# Shaping a nanobody for a YmgB/AriR family protein

The target is a biofilm development regulator of the YmgB/AriR family, from Erwiniaceae. The site is mostly helical, mixing greasy and charged side chains, with an acidic loop at one edge.

Target sequence: MPQTRVGPALQNYLDSPDEQYATEAAIIGSIVRKLVATTGHVNNRAIILALVNELESKNNPIHQDVLRNCLQIVVGHTPDENN

Starting nanobody: QVQLVESGGGSVQAGGSLRLSCAASGNISGILSMGWFRQAPGKEREGVAALTTATGRTYYADSVKGRFTVSLDNAKNTVYLQMNSLKPEDTALYYCAASKEYLGPGILRADKYSYWGQGTQVTVSA

Here is the predicted structure of the unmutated complex.
Amino acid sequence: MPQTRVGPALQNYLDSPDEQYATEAAIIGSIVRKLVATTGHVNNRAIILALVNELESKNNPIHQDVLRNCLQIVVGHTPDENN
Amino acid sequence: QVQLVESGGGSVQAGGSLRLSCAASGNISGILSMGWFRQAPGKEREGVAALTTATGRTYYADSVKGRFTVSLDNAKNTVYLQMNSLKPEDTALYYCAASKEYLGPGILRADKYSYWGQGTQVTVSA
């Protein structure tokens, strides 16, 4: 049923992120903490939904570029279910 | 690599309905936008209807609002286009498209999409 944690590939990335994406890693970490605090559960799909909701609620180009980067990090570390 | 396969095209009289389907397969976990585009002979490809996969939010061209409905079945990774009250000017080759980017206001722009199906013909006679 629902996962209660971040997927292993994403967790490994967040534990040692590329220095150029340190801000994005921090934002993803903040979303994870918020999801755990508010719902008690987190998985990669919930993180993606939270990021898309944030993108749709804000219109700051700099903030939007960072949120788009966050999405690409999470998507890139989320394996296909058919694999 | 994302593969998109459209189906459901055909011929119908004006006022009729058709339902198009687009099944996505391959490396699909990162698809954030899906949509339908159409191209009539001698015209540029135009966006018809699209959705953001994470939220299900839909977007429509003005010419189809109230007549067409786009929807997504996440379990089957299939996007649908329900076309009602069809008109001869809806005659076109209809394409499914997908993107691994969040597109927002650009979701009906064809140049924003990386993956395309081969298209299914819709013909509406007077």
């Amino acid at each position: 049923m629902p996962q209660t944690r971040v997927g292993p590939a994403l967790q490994n990335y967040l534990d040692s992120p590329d220095e150029q994406y340190a801000t994005e890693a921090a934002i993803i970490g903040s979303i994870v903490r918020k999801l755990v605090a508010t719902t008690g559960h987190v998985n990669n799909r919930a993180i993606i939904l939270a990021l898309v909701n944030e993108l749709e609620s804000k219109n700051n180009p700099i903030h939007q570029d960072v949120l788009r980067n966050c999405l690409q990090i999470v998507v890139g570390h989320t394996p296909d279910e058919n694999n | 690599q994302v593969q998109l396969v459209e189906s459901g095209g055909g011929s119908v009289q004006a006022g009729g309905s058709l339902r198009l389907s687009c099944a996505a397969s391959g490396n699909i976990s990162g698809i954030l936008s899906m949509g339908w585009f159409r191209q009539a002979p001698g015209k540029e490809r135009e966006g018809v209807a699209a959705l953001t996969t994470a939220t299900g939010r839909t977007y429509y061209a003005d010419s189809v609002k109230g007549r067409f409905t786009v929807s997504l079945d996440n379990a089957k990774n299939t996007v649908y286009l329900q076309m009602n009250s069809l008109k001869p000017e809806d005659t076109a080759l209809y394409y499914c498209a997908a993107s691994k980017e969040y597109l927002g206001p650009g979701i009906l722009r064809a140049d924003k999409y990386s993956y395309w199906g081969q298209g299914t013909q819709v013909t509406v006679s007077a």

Every structure and binding effect here comes from prediction, not experiment. Numbering runs sequentially along each chain, not by an antibody scheme, and residues are the binder's unless marked as the target's. Each trial modifies the best design so far, the incumbent.

## 1. G26N+G30Q

Problem: What happens when two CDR1 glycines gain amide side chains?

Solution: Predicted affinity rises, and this becomes the incumbent. G30 only grazes target V75, whereas Q30 rests against it and hydrogen-bonds to its backbone. N26, like the glycine, hardly reaches target D80. Glutamine's reach and polar tip probably explain the gain, though the changes are not separated.

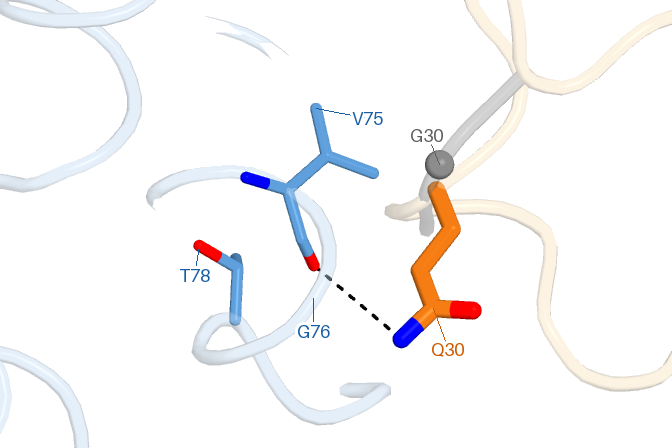
G30Q beside target V75, G76 and T78, with the old side chain gray, the new one orange and target residues blue. Dashes in these pictures mark polar contacts in a single prediction; the description keeps to bonds found in a majority of the models.

## 2. S29K+T52L

Problem: How does the design take a lysine in CDR1 and a leucine in CDR2?

Solution: Binding becomes far less likely, by the model, which cannot place the variant with confidence. In the incumbent, S29 hydrogen-bonds to target D80 and, through its backbone, to target R45, while T52 skims target V52. Either change, or their combination, could be responsible.

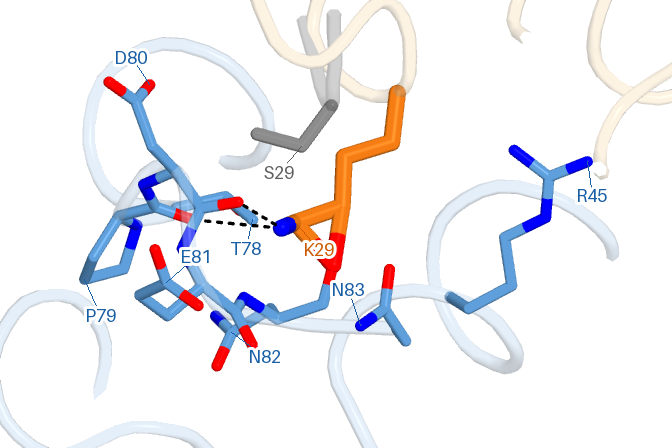
S29K near target R45, D80 and E81.

## 3. N26G+I28F+R57F+Y102H

Problem: What comes of a glycine and three new rings spread across the CDRs?

Solution: Predicted affinity falls, and the nanobody docks differently. R57 gives up its salt bridge with target E56, and F57 lies against target S30, I31 and K34. Y102 sits on target V52, L55 and E56, but H102 meets target A26, I27 and S30. Neither G26 nor F28 holds a contact. Removing two partners of target E56 may be what releases the original pose.

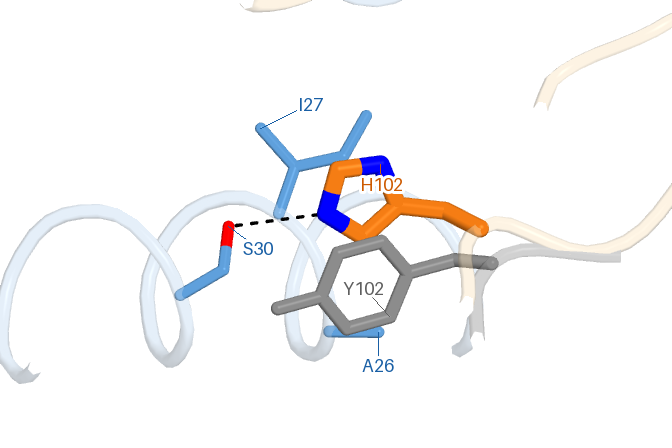
Y102H with target A26, I27 and S30, the old binder overlaid on the new pose.

## 4. S29Y+Y102W

Problem: How do larger aromatics fare in CDR1 and CDR3?

Solution: The pair is predicted to be very damaging, and no reliable pose emerges. Besides packing, Y102 hydrogen-bonds to target E56 and uses its backbone to bond to target R68. Tryptophan is bulkier and lacks the hydroxyl, so it may fit poorly, although tyrosine could also disturb the bonds at S29.

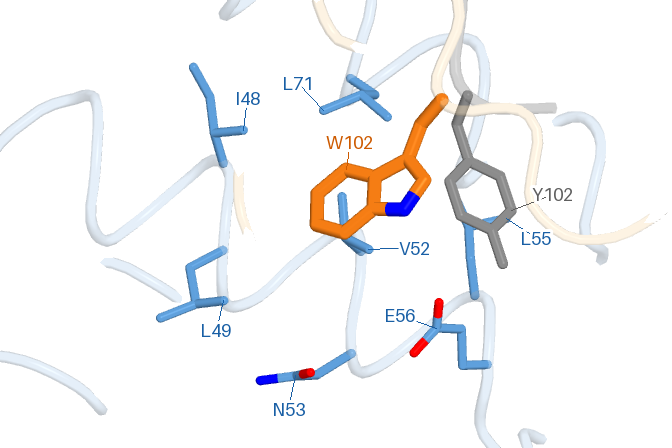
Y102W near target V52, L55 and E56, overlaid on the incumbent's pose.

## 5. Y59F+Y102P

Problem: What if tyrosines in CDR2 and CDR3 become phenylalanine and proline?

Solution: Predicted affinity falls sharply, with no dependable pose. Y59 only brushes target E56, so Y102P is the likelier cause: proline has no aromatic ring, hydroxyl or backbone NH, and it constrains the loop.

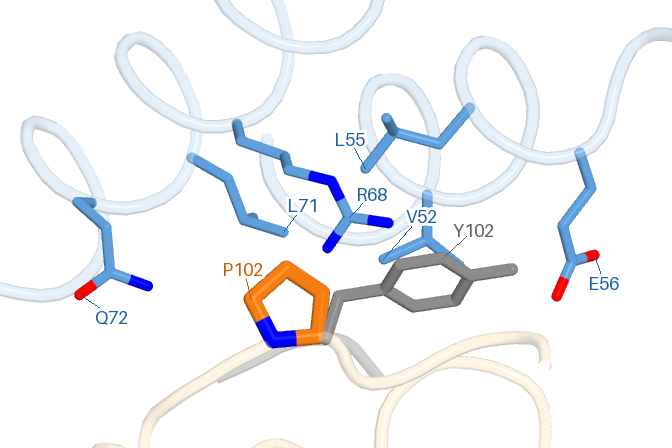
Y102P near target L55, E56 and R68, overlaid on the incumbent's pose.

## 6. N27K+K100R+E101Y+Y102D

Problem: What follows from a lysine in CDR1 and three consecutive CDR3 changes?

Solution: The variant is much less likely to bind, by the model, and its placement is uncertain. The incumbent's N27 and K100 make backbone hydrogen bonds to target D80 and Q72, respectively, and E101 skims the latter. Aspartate at 102 would put negative charge beside target E56, a plausible problem among four changes.

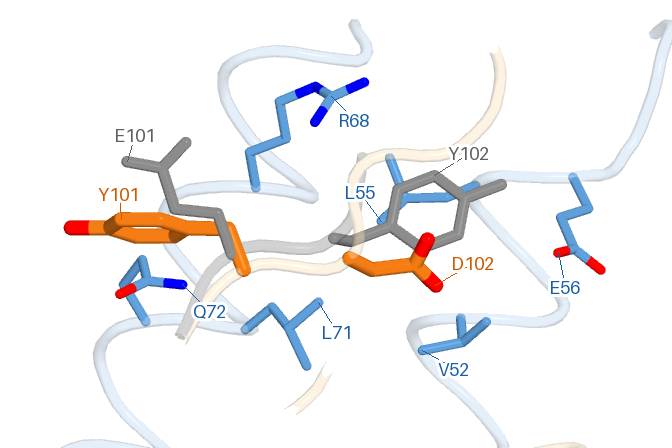
Y102D and E101Y near target E56, R68 and Q72, overlaid on the incumbent's pose.

## 7. N27Y+L32R+Y59F+Y102V

Problem: How does a CDR1 arginine fare alongside three uncharged substitutions across the CDRs?

Solution: These changes are predicted to be severely damaging, leaving no credible pose. L32 normally nestles against target L71 and V75, a greasy surface that should suit arginine poorly. Valine at 102 also lacks tyrosine's reach, so the blame cannot be assigned.

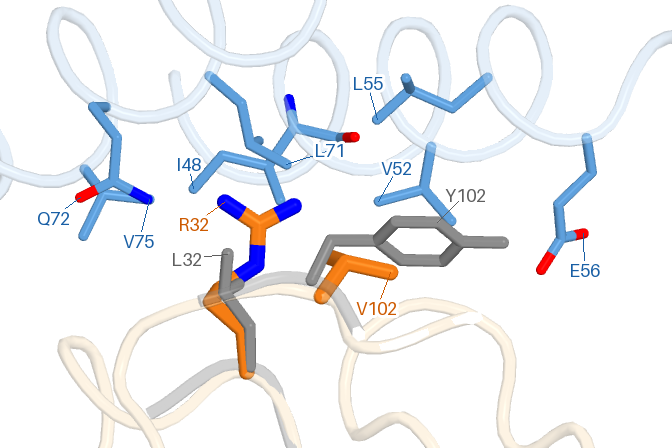
Y102V and L32R near target L55, L71 and V75, overlaid on the incumbent's pose.

## 8. S29K+R57K+Y59D+E101S

Problem: What does redistributing charge across all three CDRs do?

Solution: The set is predicted to be advantageous and becomes the incumbent. K29 trades serine's bonds to target R45 and D80 for packing and a salt bridge with target E81. K57 only grazes target E56, losing arginine's salt bridge; D59 has no lasting contact, and S101 still skims target Q72. Pairing lysine with the acidic loop may drive the gain, but trial 2 shows that S29K is no guarantee.

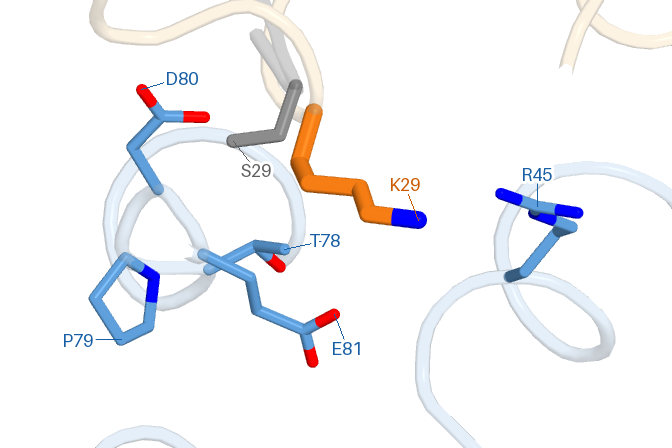
S29K beside target R45, D80 and E81.

## 9. Q30V

Problem: What changes when CDR1's glutamine becomes a short, branched hydrophobe?

Solution: Predicted affinity falls. Valine packs against target V75 and T78 but cannot reproduce glutamine's hydrogen bonds to their backbones. The backbone bonds from N27 and I28 to target D80 and from K100 to target Q72 also vanish, despite a new salt bridge between K100 and target D80. This lone change suggests that Q30 helps position the surrounding loops.

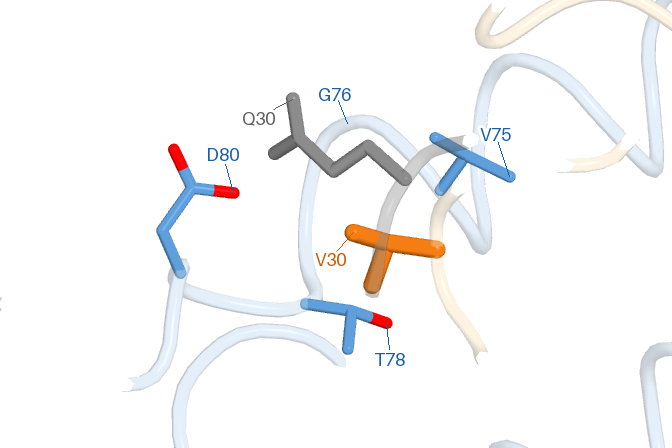
Q30V beside target V75, T78 and D80.

## 10. N27F+A54L

Problem: What is the effect of more hydrophobic bulk in CDR1 and CDR2?

Solution: By the model, binding is far less likely, and no pose is convincing. A54 already touches target L49, so leucine may crowd it. Phenylalanine could instead disturb the backbone bond from position 27 to target D80.

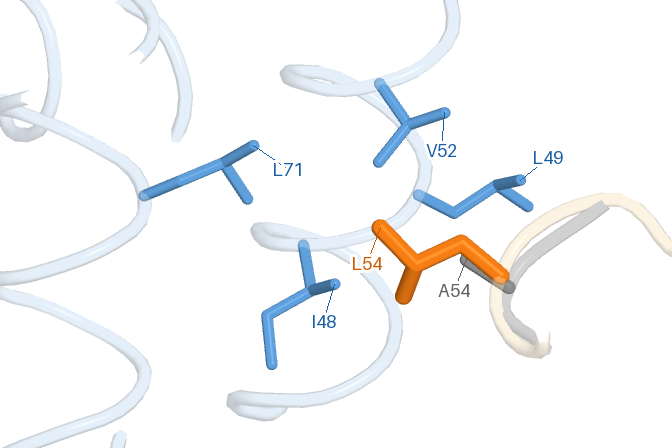
A54L near target L49 and V52, overlaid on the incumbent's pose.

## 11. N27R+I28K

Problem: How does CDR1 respond to two more positive charges?

Solution: Predicted affinity drops steeply. Both positions lose their backbone bonds to target D80; R27 finds no steady partner, while K28 leans on target E81. K57 gains a salt bridge with target E56, but Q30's bond and L32's packing at target V75 disappear, as does K100's bond to target Q72. Loop geometry seems to matter more here than added charge.

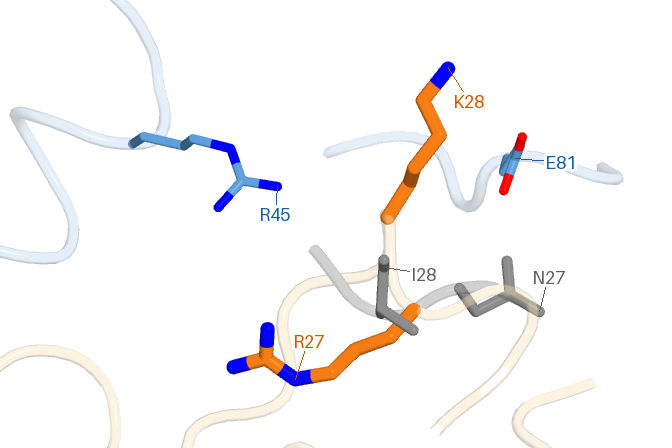
I28K and N27R with target R45 and E81, the old binder overlaid on the new pose.

## 12. I28T+S101I

Problem: What if CDR1 gains a hydroxyl while CDR3 loses one?

Solution: The model predicts an advantage, making this the incumbent. T28 keeps the backbone bond to target D80, I101 hardly touches target Q72, much like serine, and K100 loses its bond to that residue. The contacts do not explain the improvement.

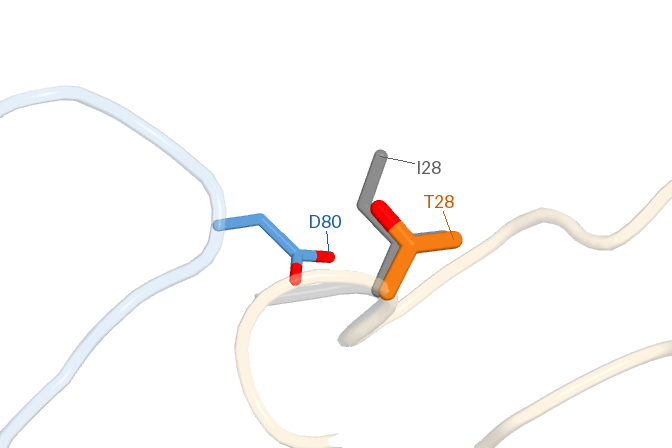
I28T beside target D80.

## 13. T52L

Problem: What does this CDR2 leucine do on its own?

Solution: Predicted affinity rises, and the change is kept. Threonine only skims target V52 and E56, whereas leucine packs against the latter, and K57 gains a salt bridge to the same glutamate. Leucine's extra length may steady the acidic side chain for pairing. Both changes from trial 2 now sit in the incumbent, suggesting that their effects depend on their surroundings.

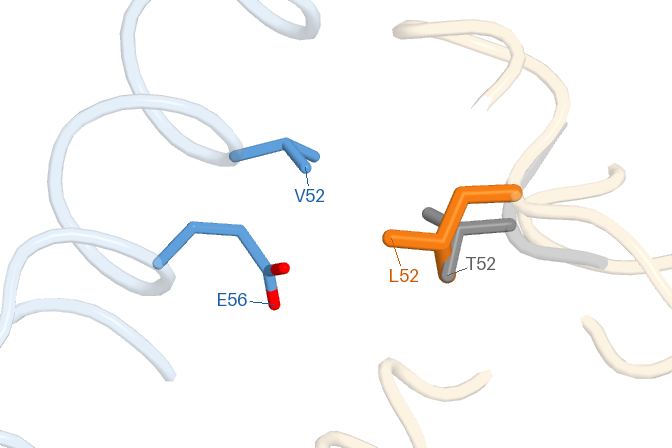
T52L beside target V52 and E56.

## 14. I31W+Y102L

Problem: What results from adding a ring to CDR1 and removing one from CDR3?

Solution: The combination is predicted to be highly damaging, with no trustworthy pose. I31 has no steady target contact, but Y102 lies against target L55, E56, R68 and L71. Leucine offers neither its flat face nor its hydroxyl, a likely loss, although the tryptophan may contribute.

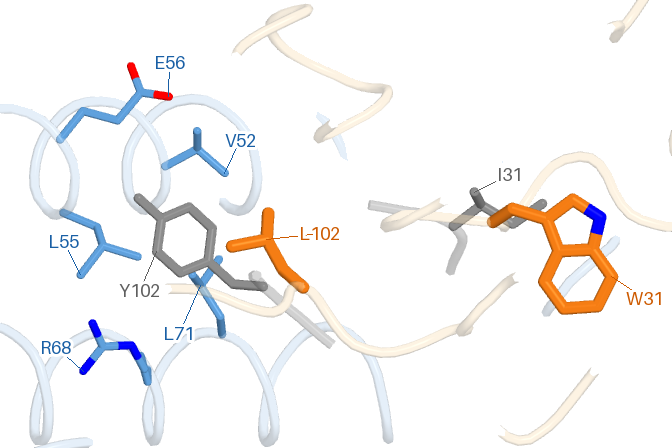
Y102L and I31W with target L55, E56, R68 and L71.

## 15. K29S+Q30G

Problem: What happens when two CDR1 positions return to their starting residues?

Solution: There is a large fall in predicted affinity. K29's packing on target E81 gives way to faint contacts along the acidic loop. G30 merely brushes target V75, without glutamine's bonds to the target backbone. Both short replacements appear to lack the necessary reach.

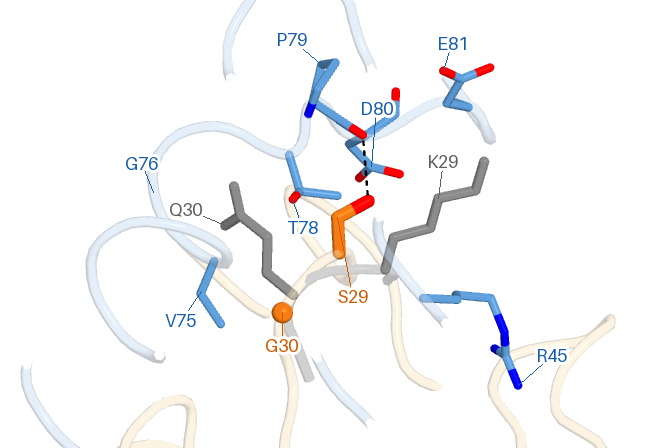
K29S and Q30G beside target V75, T78 and E81.

## 16. I31V+L32Y+K100Y+G104Y

Problem: How do three tyrosines and a valine fare across CDR1 and CDR3?

Solution: The model makes binding far less likely and settles on no pose. Of the replaced residues, only L32 packs firmly, on target L71 and V75. K100 skims target Q72 and V75, and G104 skims target E56. Three added rings may overcrowd the interface.

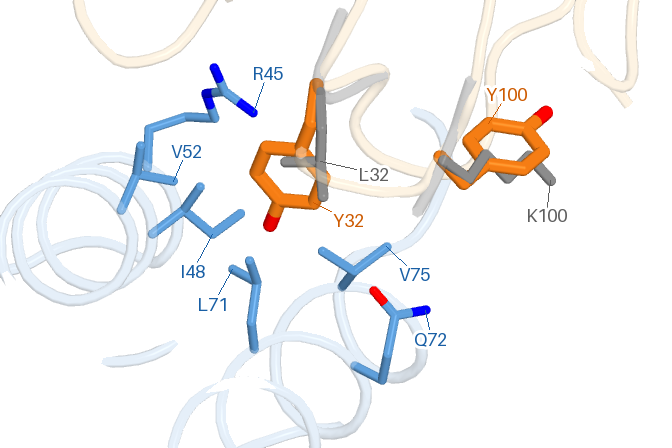
L32Y and K100Y near target L71, Q72 and V75, overlaid on the incumbent's pose.

## 17. K29L+Q30W

Problem: What if two long polar residues in CDR1 turn hydrophobic?

Solution: Predicted affinity plunges, and the docking is unreliable. Leucine removes the positive charge beside target E81, and tryptophan's rigid ring probably cannot mimic glutamine's bonds to the backbone of target V75 and T78.

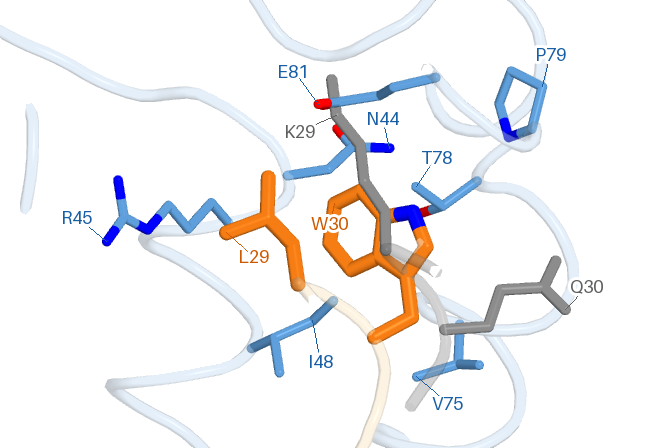
K29L and Q30W near target V75, T78 and E81, overlaid on the incumbent's pose.

## 18. T55R

Problem: How does an arginine fare in the middle of CDR2?

Solution: The change is predicted to be damaging. Arginine retains threonine's packing on target V52, extends it to target E56 and hydrogen-bonds to target N53. These added contacts do not account for the decline; confining a long, charged side chain may cost more than it returns.

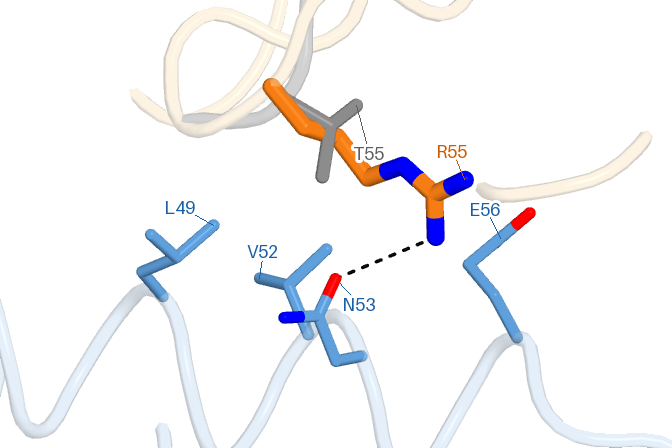
T55R beside target V52, N53 and E56.

## What this target wants

The best design comes from trial 13 and carries G26N+I28T+S29K+G30Q+T52L+R57K+Y59D+E101I. Its modelled interface is confident, and it is predicted to bind far better than the start.

Final nanobody: QVQLVESGGGSVQAGGSLRLSCAASNNTKQILSMGWFRQAPGKEREGVAALLTATGKTDYADSVKGRFTVSLDNAKNTVYLQMNSLKPEDTALYYCAASKIYLGPGILRADKYSYWGQGTQVTVSA

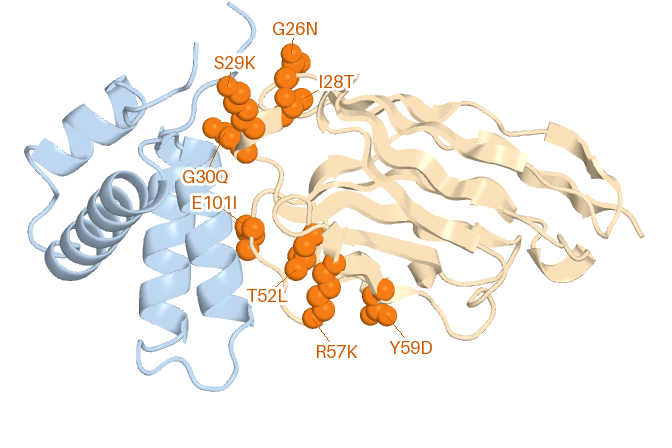
The final complex, with the target pale blue, the binder pale orange and side chains that differ from the start as orange spheres.

In CDR1, the predictions favor a long, polar Q30 that bonds to the backbone of target V75 and T78. Around it, N27 holds target D80 through its backbone, a positive K29 meets target E81, and an aliphatic L32 covers target L71 and V75.

On the helical surface, they favor compact A54 and T55 against target L49 and V52, with three residues around target E56: L52 for packing, K57 for a salt bridge and Y102 for packing and a hydrogen bond. That tyrosine also reaches target L55, R68 and L71. Every variant replacing it fares worse, though each carries other changes.

The predictions argue most directly against valine at 30 and arginine at 55. Combined changes also caution against extra positive charge at 27 and 28, and against large residues at 32 and 54. Simply adding contacts is no sure route to higher predicted affinity.